Designing an antibody against sporulation protein YqfC

How does a binder grip a surface that mixes hydrophobic side chains, clustered negative charge and polar backbone? That is the problem posed by this site on YqfC, a sporulation protein from Bacillota.

Here is the target: MDLRRGVSEALDLPKEIMLDLPLISLMGREEITIENHKGILTYGEESIRIGTKAGTLCIRGEDLGLKQLTTDVLVITGKVVALEFLT

And here is our starting antibody Fv: VH: QVQLVQSGAEVKKPGASVKVSCKASGYTSTLYDINWVRQATGQGLEWMGGMIPNFGLIGYAQKFQGRVTMTTNTAISTAYMELSSLRSEDTAVYYCVRLDLSSPSELRRKRYAPWGQGTLVTVSS VL: QSVLTQPPSASGTPGQRVTISCSGSSSNTDIPDVSWYQQLPGTAPKLLIYSRKKRASGVPDRFSGSKSGTSASLAIGGLQSEDEADYYCAALDEESPLGLVFGGGTRLTVL

The predicted pose of the binder on its target:
Amino acid sequence: MDLRRGVSEALDLPKEIMLDLPLISLMGREEITIENHKGILTYGEESIRIGTKAGTLCIRGEDLGLKQLTTDVLVITGKVVALEFLT
Amino acid sequence: QVQLVQSGAEVKKPGASVKVSCKASGYTSTLYDINWVRQATGQGLEWMGGMIPNFGLIGYAQKFQGRVTMTTNTAISTAYMELSSLRSEDTAVYYCVRLDLSSPSELRRKRYAPWGQGTLVTVSS
Amino acid sequence: QSVLTQPPSASGTPGQRVTISCSGSSSNTDIPDVSWYQQLPGTAPKLLIYSRKKRASGVPDRFSGSKSGTSASLAIGGLQSEDEADYYCAALDEESPLGLVFGGGTRLTVL
């Protein structure tokens, strides 16, 4: 058995994989924060699509808006209805 | 109410470039989002690209990728669209439009989405 | 490339209700953030409806928008002669960054 595989199965996922994954936080249904994003693909009031290592994240809702966009953090406000990975 | 005023008509030869300006004035002159749409005579509306200046976001329609450049000068509330390598089929009226998609909801409740008056660009030899 | 399909023409008589449809290129194509624009001859387009059903400022309530599945509709009640114009739907287009796509337009004639 490969030593790397054995260590990975006995422990949590390697930090470099976990650090690349999107971290998604909801504050109620009024605010969503996405860390480790790869930028905005589409932007509208009912739908926002965000690139991530885990695939395209689609946020559906009403009155969606951008509160913050940095290289690390994306914050969206509005009435969040659904989250889905399109791929 | 905000008003978008575009630069005047232009006549160009094939292979040249054109740069159309779009200045926001009036009540709130902040550029929240700016889209560029063109319309050839007797034809429909064609989206060329758009931007959200406050967040440094820009997108171009695939048809125009490599020929179009959209920029802003926020100090004077002005957006620009430059189209290069002009051909006769680029003859059209070019519009700018602001949709206010990135503003807070209280600012969006009086949604107006102004269009510029249009800029005729004629490409002929 | 994404396509929004509208009938090329529509007609009605004063006082009637007219609907104009807008649909994606396939039955499974979502059309998010539908908006509707009116273009009178020789003028820039004017926003009527945004976010599928919200009326823009100053638009009479006889204009209404709706969406069912992957199709959207603009309804014009109490048709008036000044409603004779070209009407365009638009929606977000996932094939371009920040993308928007317009329908081909519908020429409305008031008989």
């Amino acid at each position: 058995m490969d030593l790397r595989r054995g260590v990975s199965e006995a422990l949590d996922l390697p930090k470099e994989i976990m650090l690349d994954l999107p971290l998604i936080s909801l504050m109620g249904r009024e605010e969503i924060t996405i860390e480790n994003h790869k930028g905005i693909l589409t932007y509208g009031e009912e739908s926002i699509r965000i690139g991530t290592k885990a695939g395209t994240l689609c946020i559906r809702g009403e009155d969606l808006g951008l509160k913050q966009l940095t290289t690390d953090v994306l914050v969206i406000t509005g009435k969040v209805v659904a989250l889905e990975f399109l791929t | 109410q905000v008003q978008l005023v575009q630069s005047g008509a232009e006549v160009k030869k094939p292979g040249a470039s054109v740069k159309v300006s779009c200045k926001a004035s009036g009540y709130t002159s902040t550029l929240y989002d700016i889209n560029w749409v063109r319309q050839a005579t007797g034809q429909g509306l064609e989206w060329m690209g758009g931007m959200i200046p406050n967040f440094g976001l820009i997108g171009y329609a695939q048809k125009f990728q490599g020929r179009v450049t959209m920029t802003t000068n926020t100090a004077i509330s002005t957006a620009y669209m430059e189209l290069s390598s002009l051909r006769s089929e680029d003859t059209a009226v070019y519009y700018c439009v602001r949709l206010d998609l990135s503003s807070p909801s209280e600012l969006r409740r009086k949604r107006y989405a102004p269009w510029g008056q249009g800029t005729l660009v004629t490409v002929s030899s | 490339q994404s396509v929004l399909t509208q009938p090329p023409s529509a007609s009605g008589t004063p006082g009637q209700r007219v609907t104009i449809s807008c649909s994606g290129s396939s039955s499974n194509t979502d059309i998010p953030d539908v908006s509707w624009y009116q273009q009178l001859p020789g003028t820039a387009p004017k926003l009527l409806i945004y976010s599928r059903k919200k009326r823009a400022s100053g638009v009479p309530d006889r204009f209404s928008g709706s969406k069912s599945g992957t199709s959207a509709s603009l309804a014009i009640g109490g048709l008036q002669s000044e409603d004779e114009a070209d009407y365009y739907c638009a929606a977000l287009d996932e094939e371009s960054p920040l993308g928007l796509v317009f329908g081909g337009g519908t020429r409305l004639t008031v008989l």

Numbering runs sequentially along each chain. Binder residues are labelled heavy or light; the rest are the target's. Every structure and effect here is a model's prediction, untested by experiment.

At the start, heavy-chain loops rest on I40, Y43, L66 and L69, while the light chain meets the acidic E45, E46, E62 and D63. Each step mutates the incumbent, our best design so far.

1. Heavy I52L with light E94P flags a possible affinity gain. Heavy L52, in CDR-H2, keeps its predecessor's packing on Y43. In CDR-L3, the proline gives up a salt bridge to R49 and only grazes T42 and R49, while heavy R108 loses its hydrogen bond to D63. These contacts do not explain the gain, though proline may stiffen the loop. We keep both mutations.

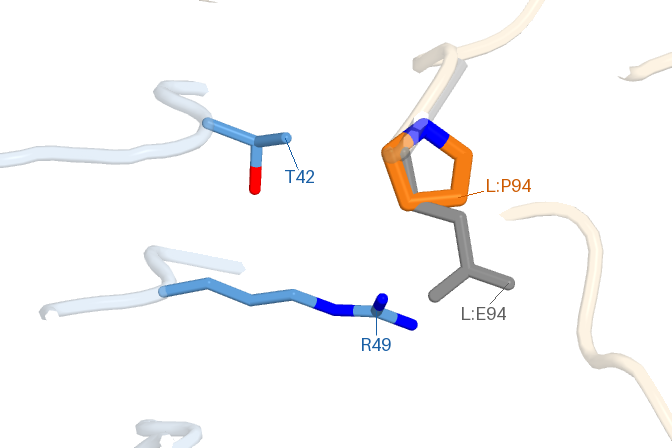
Light E94P beside target T42 and R49, with the old side chain gray, the new one orange and target residues blue, as in all close-ups. Each close-up shows one of several predicted models, with close polar atoms joined by dashes; the discussion ignores those that don't recur across predictions.

2. We assess heavy S29F with light P32E, and the binder is predicted to underperform the incumbent badly. No reliable pose emerges. Heavy S29 has no stable contact, and light P32 only brushes E46 and S47. A glutamate there may be repelled by E46, but the phenylalanine could equally be responsible.

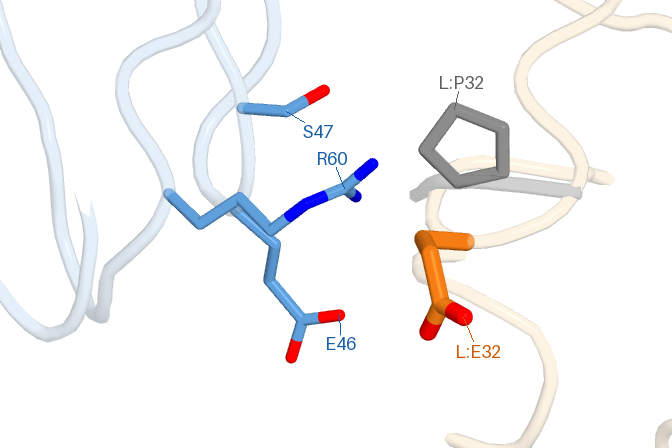
Light P32E near target E46, S47 and R60.

3. Heavy D33Q with light P97R is, in the model, an affinity-enhancing change. Heavy position 33 stays off the target. In CDR-L3, where proline hardly reaches L41, arginine packs against it and hydrogen-bonds to the K38 and I40 backbone, plausibly a good match of donor to carbonyls. CDR-H2 sheds some packing, while heavy L31 and heavy L101 gain L66, the latter also pairing backbone to backbone. Both mutations stay.

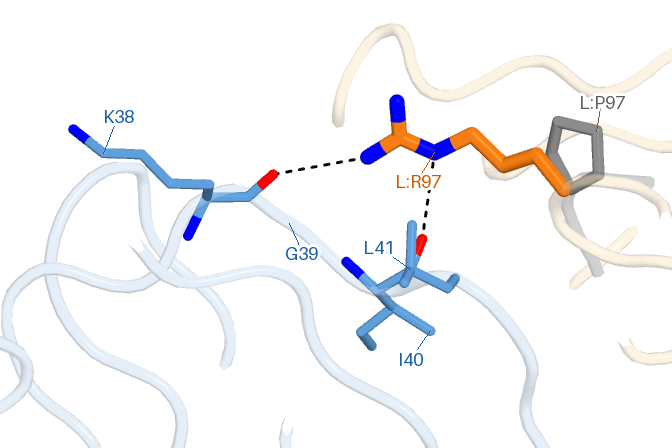
Light P97R with target K38, G39, I40 and L41.

4. If we make light D33N and light G99T, binding is likely to be far poorer. The model cannot place the complex confidently. Light D33, in CDR-L1, hydrogen-bonds to the backbone of E45, E46 and S47; despite the like charge nearby, its carboxylate may accept these bonds better than an amide. Threonine may also crowd the spot where light G99 skims L41 and T42.

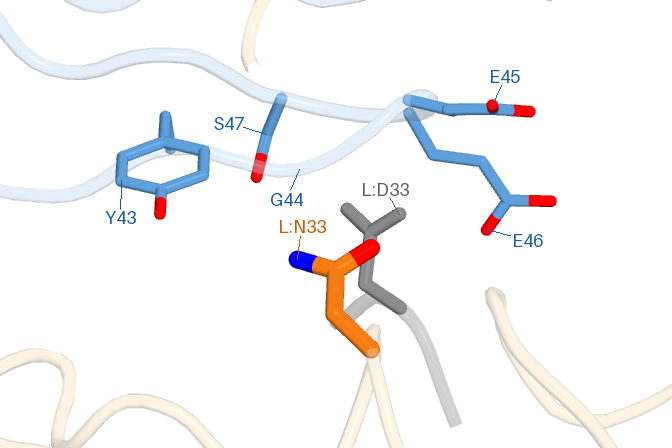
Light D33N beside the target stretch from Y43 to S47.

5. With light R97K and light G99I, predicted binding deteriorates sharply. Again there is no trustworthy pose. Lysine keeps the charge but lacks the arginine's broad hydrogen-bonding group for the K38 and I40 backbone. And both branched replacements for light G99 have now accompanied a large loss, so the loop may need glycine's small size or flexibility.

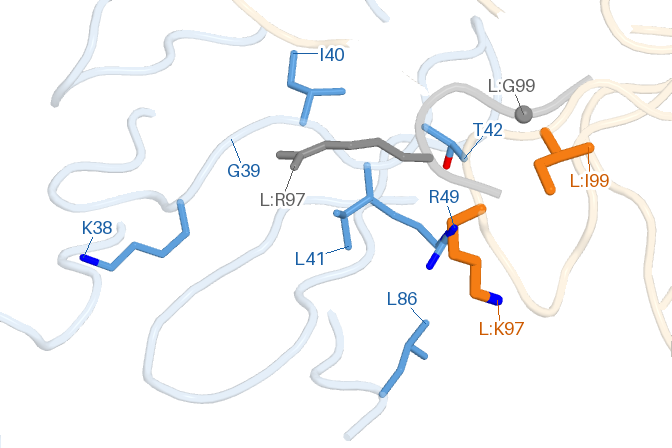
Light R97K and light G99I, overlaid on the earlier pose, near target K38 to T42.

6. Heavy S29F with heavy L101N flags a possible large affinity loss. The binding geometry becomes uncertain. Heavy L101, in CDR-H3, lies against Y43 and L66, and polar asparagine is probably a poor substitute there. But heavy S29F also appears in step 2, so we cannot blame the asparagine alone.

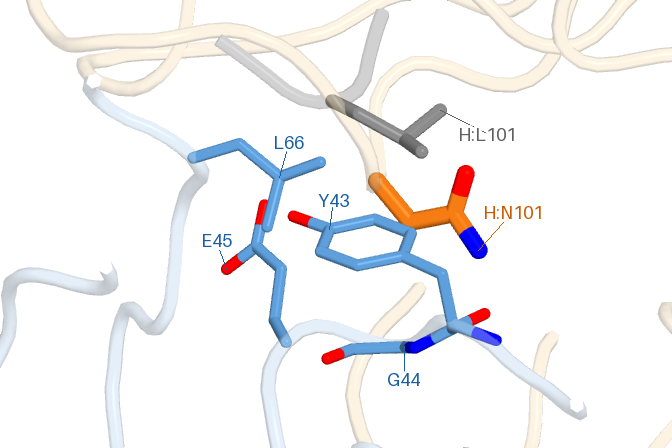
Heavy L101N, overlaid on the earlier pose, near target Y43 and L66.

7. Assessing heavy L31M with heavy S102Y, we expect the binder to fall far short of the incumbent. The methionine, in CDR-H1, moves from L66 to Q68 and L69. The tyrosine packs on G65, L66 and K67, where serine made little contact. Yet neighbouring heavy S103 loses its hydrogen bonds to G65, L66 and T77, suggesting that the added packing displaces something more valuable.

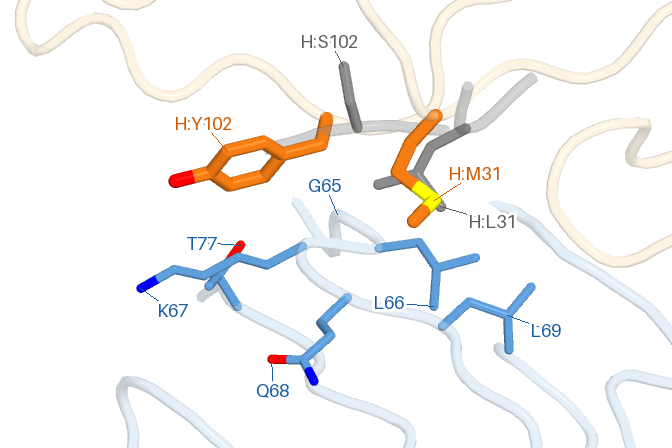
Heavy S102Y and heavy L31M with target G65 to L69 and T77.

8. The heavy L57Y and light S96Y variant is computed to enhance affinity. In CDR-H2, leucine scarcely reaches I40, whereas the larger ring covers G39, I40 and L69. Light position 96 remains marginal to L41 and T42. Heavy L31 adds L69, and light P94 trades a backbone hydrogen bond to R49 for packing. Better hydrophobic coverage is the likely reason, though neither mutation is isolated. This becomes the incumbent.

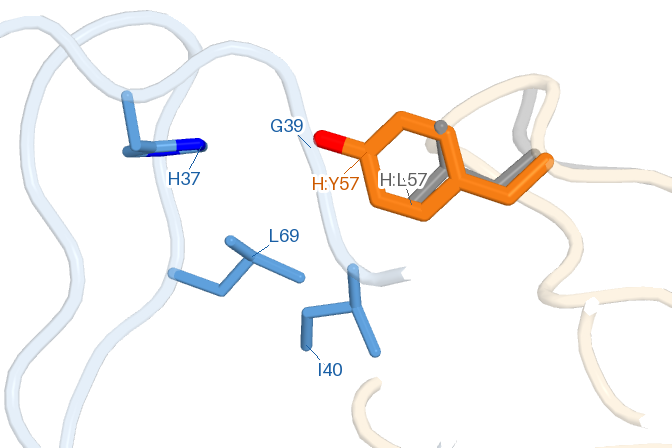
Heavy L57Y with target H37, G39, I40 and L69.

9. Make heavy L99G and heavy K110N, and binding is likely to be much weaker. No dependable pose is found. Neither original residue holds a steady contact with the target, so contacts offer no explanation; perhaps they support the shape of CDR-H3.

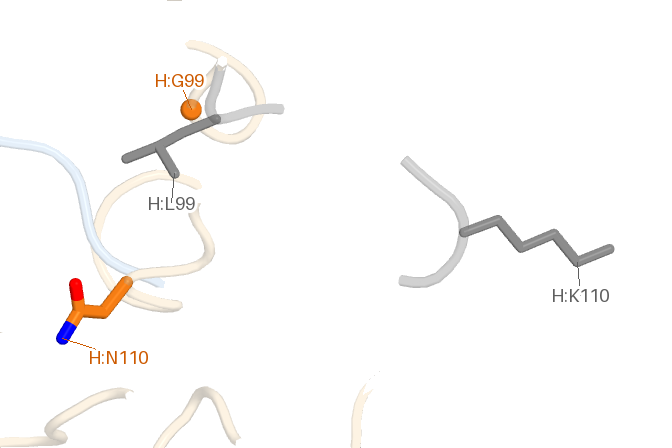
Heavy L99G and heavy K110N, overlaid on the earlier pose, with no target residue close enough to draw.

10. With heavy S103I and heavy S105P, modelled binding falls steeply. Heavy S103 hydrogen-bonds to T77 and the G65 backbone, pairs its main chain with L66, and packs on K67. Isoleucine, with no hydroxyl, keeps none of this. The proline newly touches D63 and heavy L99 reaches Y43, apparently without compensating.

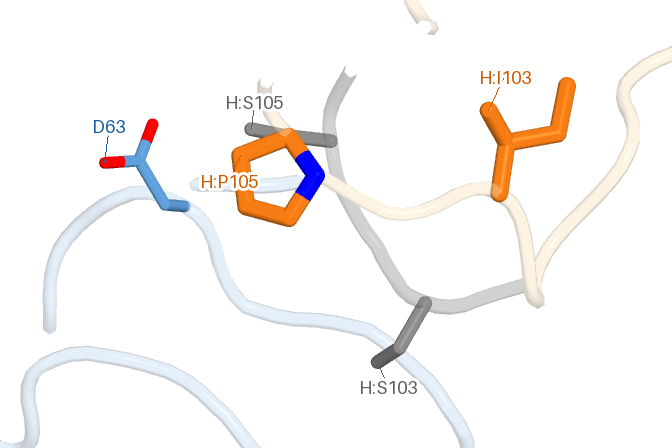
Heavy S103I and heavy S105P near target D63, with the old binder laid onto the new pose.

11. Heavy L101T with heavy S103I flags a possible major drop in affinity. Threonine retains Y43 but loses both packing and backbone pairing with L66, and the isoleucine again makes no lasting contact. Heavy L31 also leaves L66 and L69. The heavy chain seems to release this edge of the target.

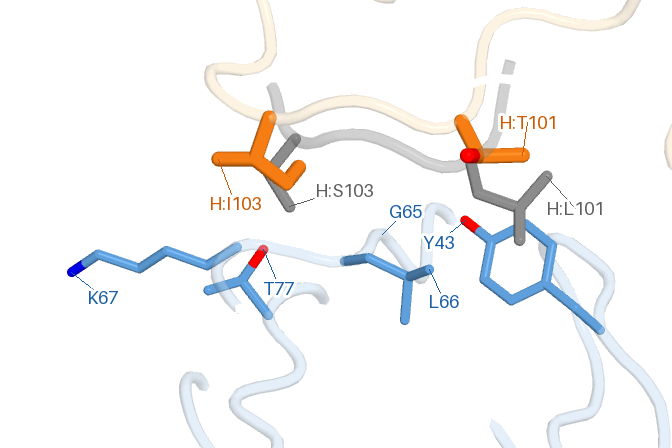
Heavy S103I and heavy L101T with target Y43, G65, L66, K67 and T77.

12. We assess heavy S103I with light I31L, and the prediction trails the incumbent by a wide margin. Light position 31 is off the target before and after, which makes the serine's removal the stronger suspect. Isoleucine merely skims G65, L66, K67 and T77, and heavy R108 loses its bond to the D63 backbone.

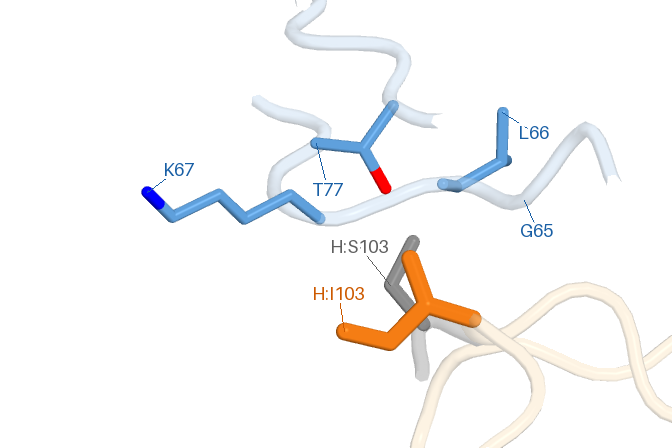
Heavy S103I beside target G65, L66, K67 and T77.

13. Heavy L31D with heavy S103I is predicted to reduce affinity greatly. Aspartate abandons L66 and L69, as we might expect of a charge facing leucines. The isoleucine only brushes G65 and L66, and heavy L101 loses L66 too. Heavy S103I now accompanies large losses with four different partners, which strongly suggests a common cause.

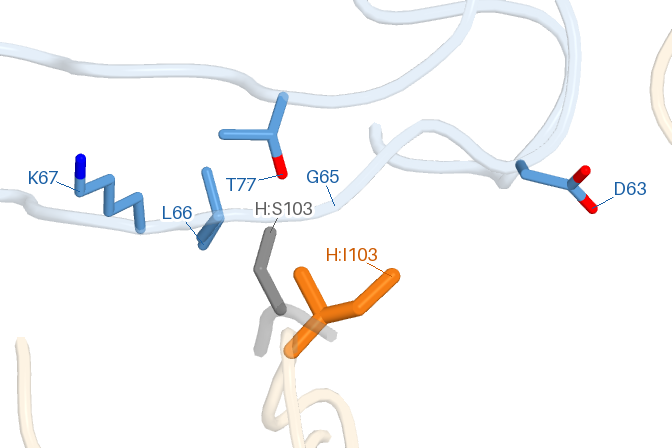
Heavy S103I near target D63, G65, L66, K67 and T77.

14. If light D33H and light P94G go in, binding is likely to be considerably poorer. The model settles on no convincing pose. Histidine removes the carboxylate facing the E45 to S47 backbone, while glycine removes the ring resting on R49 and may loosen CDR-L3. Either could matter.

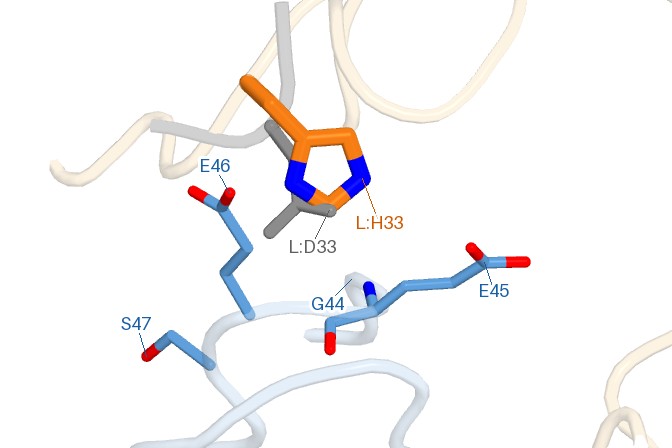
Light D33H with target G44, E45, E46 and S47.

15. With heavy L31Q and light S51Y, expected binding deteriorates severely. The complex cannot be placed with confidence. Glutamine puts a polar group where leucine meets L66 and L69, and tyrosine may be too bulky where the CDR-L2 serine sits against E45. We cannot separate the two.

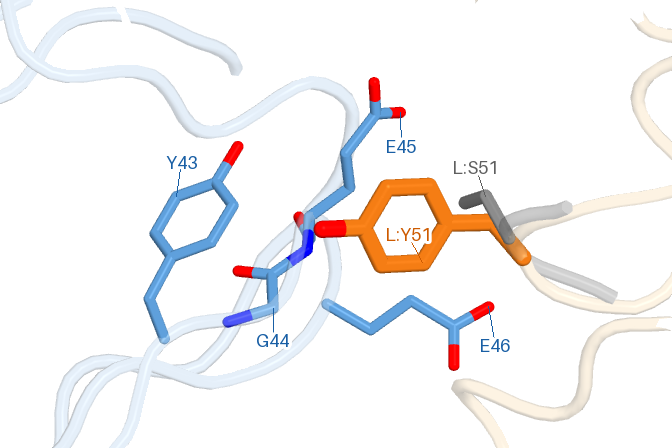
Light S51Y, overlaid on the earlier pose, near target Y43 to E46.

16. Light P32R with light D33H flags a possible heavy loss of affinity. Arginine, like proline, only grazes E46, and it also nears R60. Histidine packs on G44, E46 and S47 but makes none of aspartate's backbone hydrogen bonds. Heavy R111 gains a salt bridge to E45, while heavy Y57 loses I40 and heavy S103 its bond to G65. The aspartate's bonds seem to outweigh its unfavourable charge.

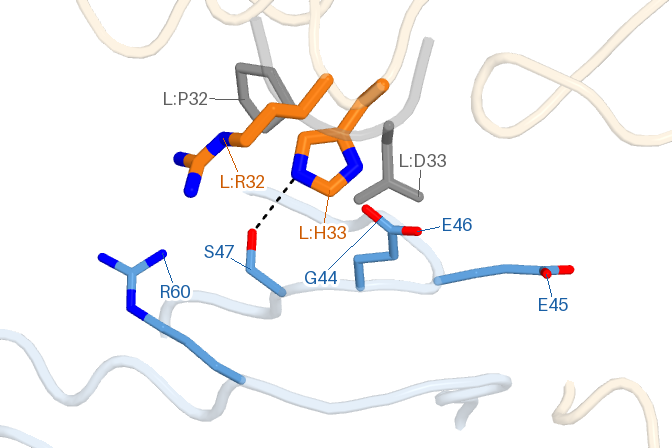
Light D33H and light P32R with target G44 to S47 and R60.

The best design comes from step 8, and carries heavy D33Q, I52L and L57Y together with light E94P, S96Y and P97R. It is predicted to bind far better than the start, with a confidently modelled interface.

Its sequence is: VH: QVQLVQSGAEVKKPGASVKVSCKASGYTSTLYQINWVRQATGQGLEWMGGMLPNFGYIGYAQKFQGRVTMTTNTAISTAYMELSSLRSEDTAVYYCVRLDLSSPSELRRKRYAPWGQGTLVTVSS VL: QSVLTQPPSASGTPGQRVTISCSGSSSNTDIPDVSWYQQLPGTAPKLLIYSRKKRASGVPDRFSGSKSGTSASLAIGGLQSEDEADYYCAALDPEYRLGLVFGGGTRLTVL

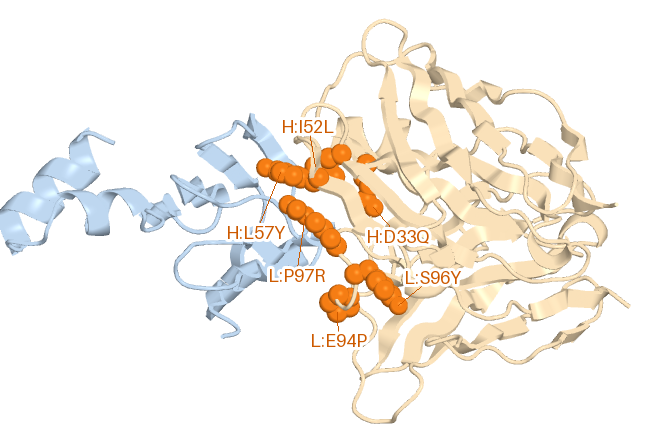
The final complex, target pale blue and binder pale orange, with side chains that differ from the start as orange spheres.

So what does YqfC want? Remembering that every mutation came paired, the predictions favor hydrogen bonds to its backbone: serine at heavy 103 for G65 and L66, with T77 alongside; aspartate at light 33 for E45 to S47; and arginine at light 97 for I40, next to light L98 pairing with L41. They favor hydrophobic cover for I40, Y43, L66 and L69, from leucines at heavy 31 and 101 and tyrosine at heavy 57. Around the acidic patch, the best model keeps heavy R108, light R52 and light K54.

The predictions argue against polar replacements for those leucines, branched side chains at light 99, and trading backbone hydrogen bonds for bulk in CDR-H3. They also caution against assuming that a loop residue is free to change just because it does not touch the target.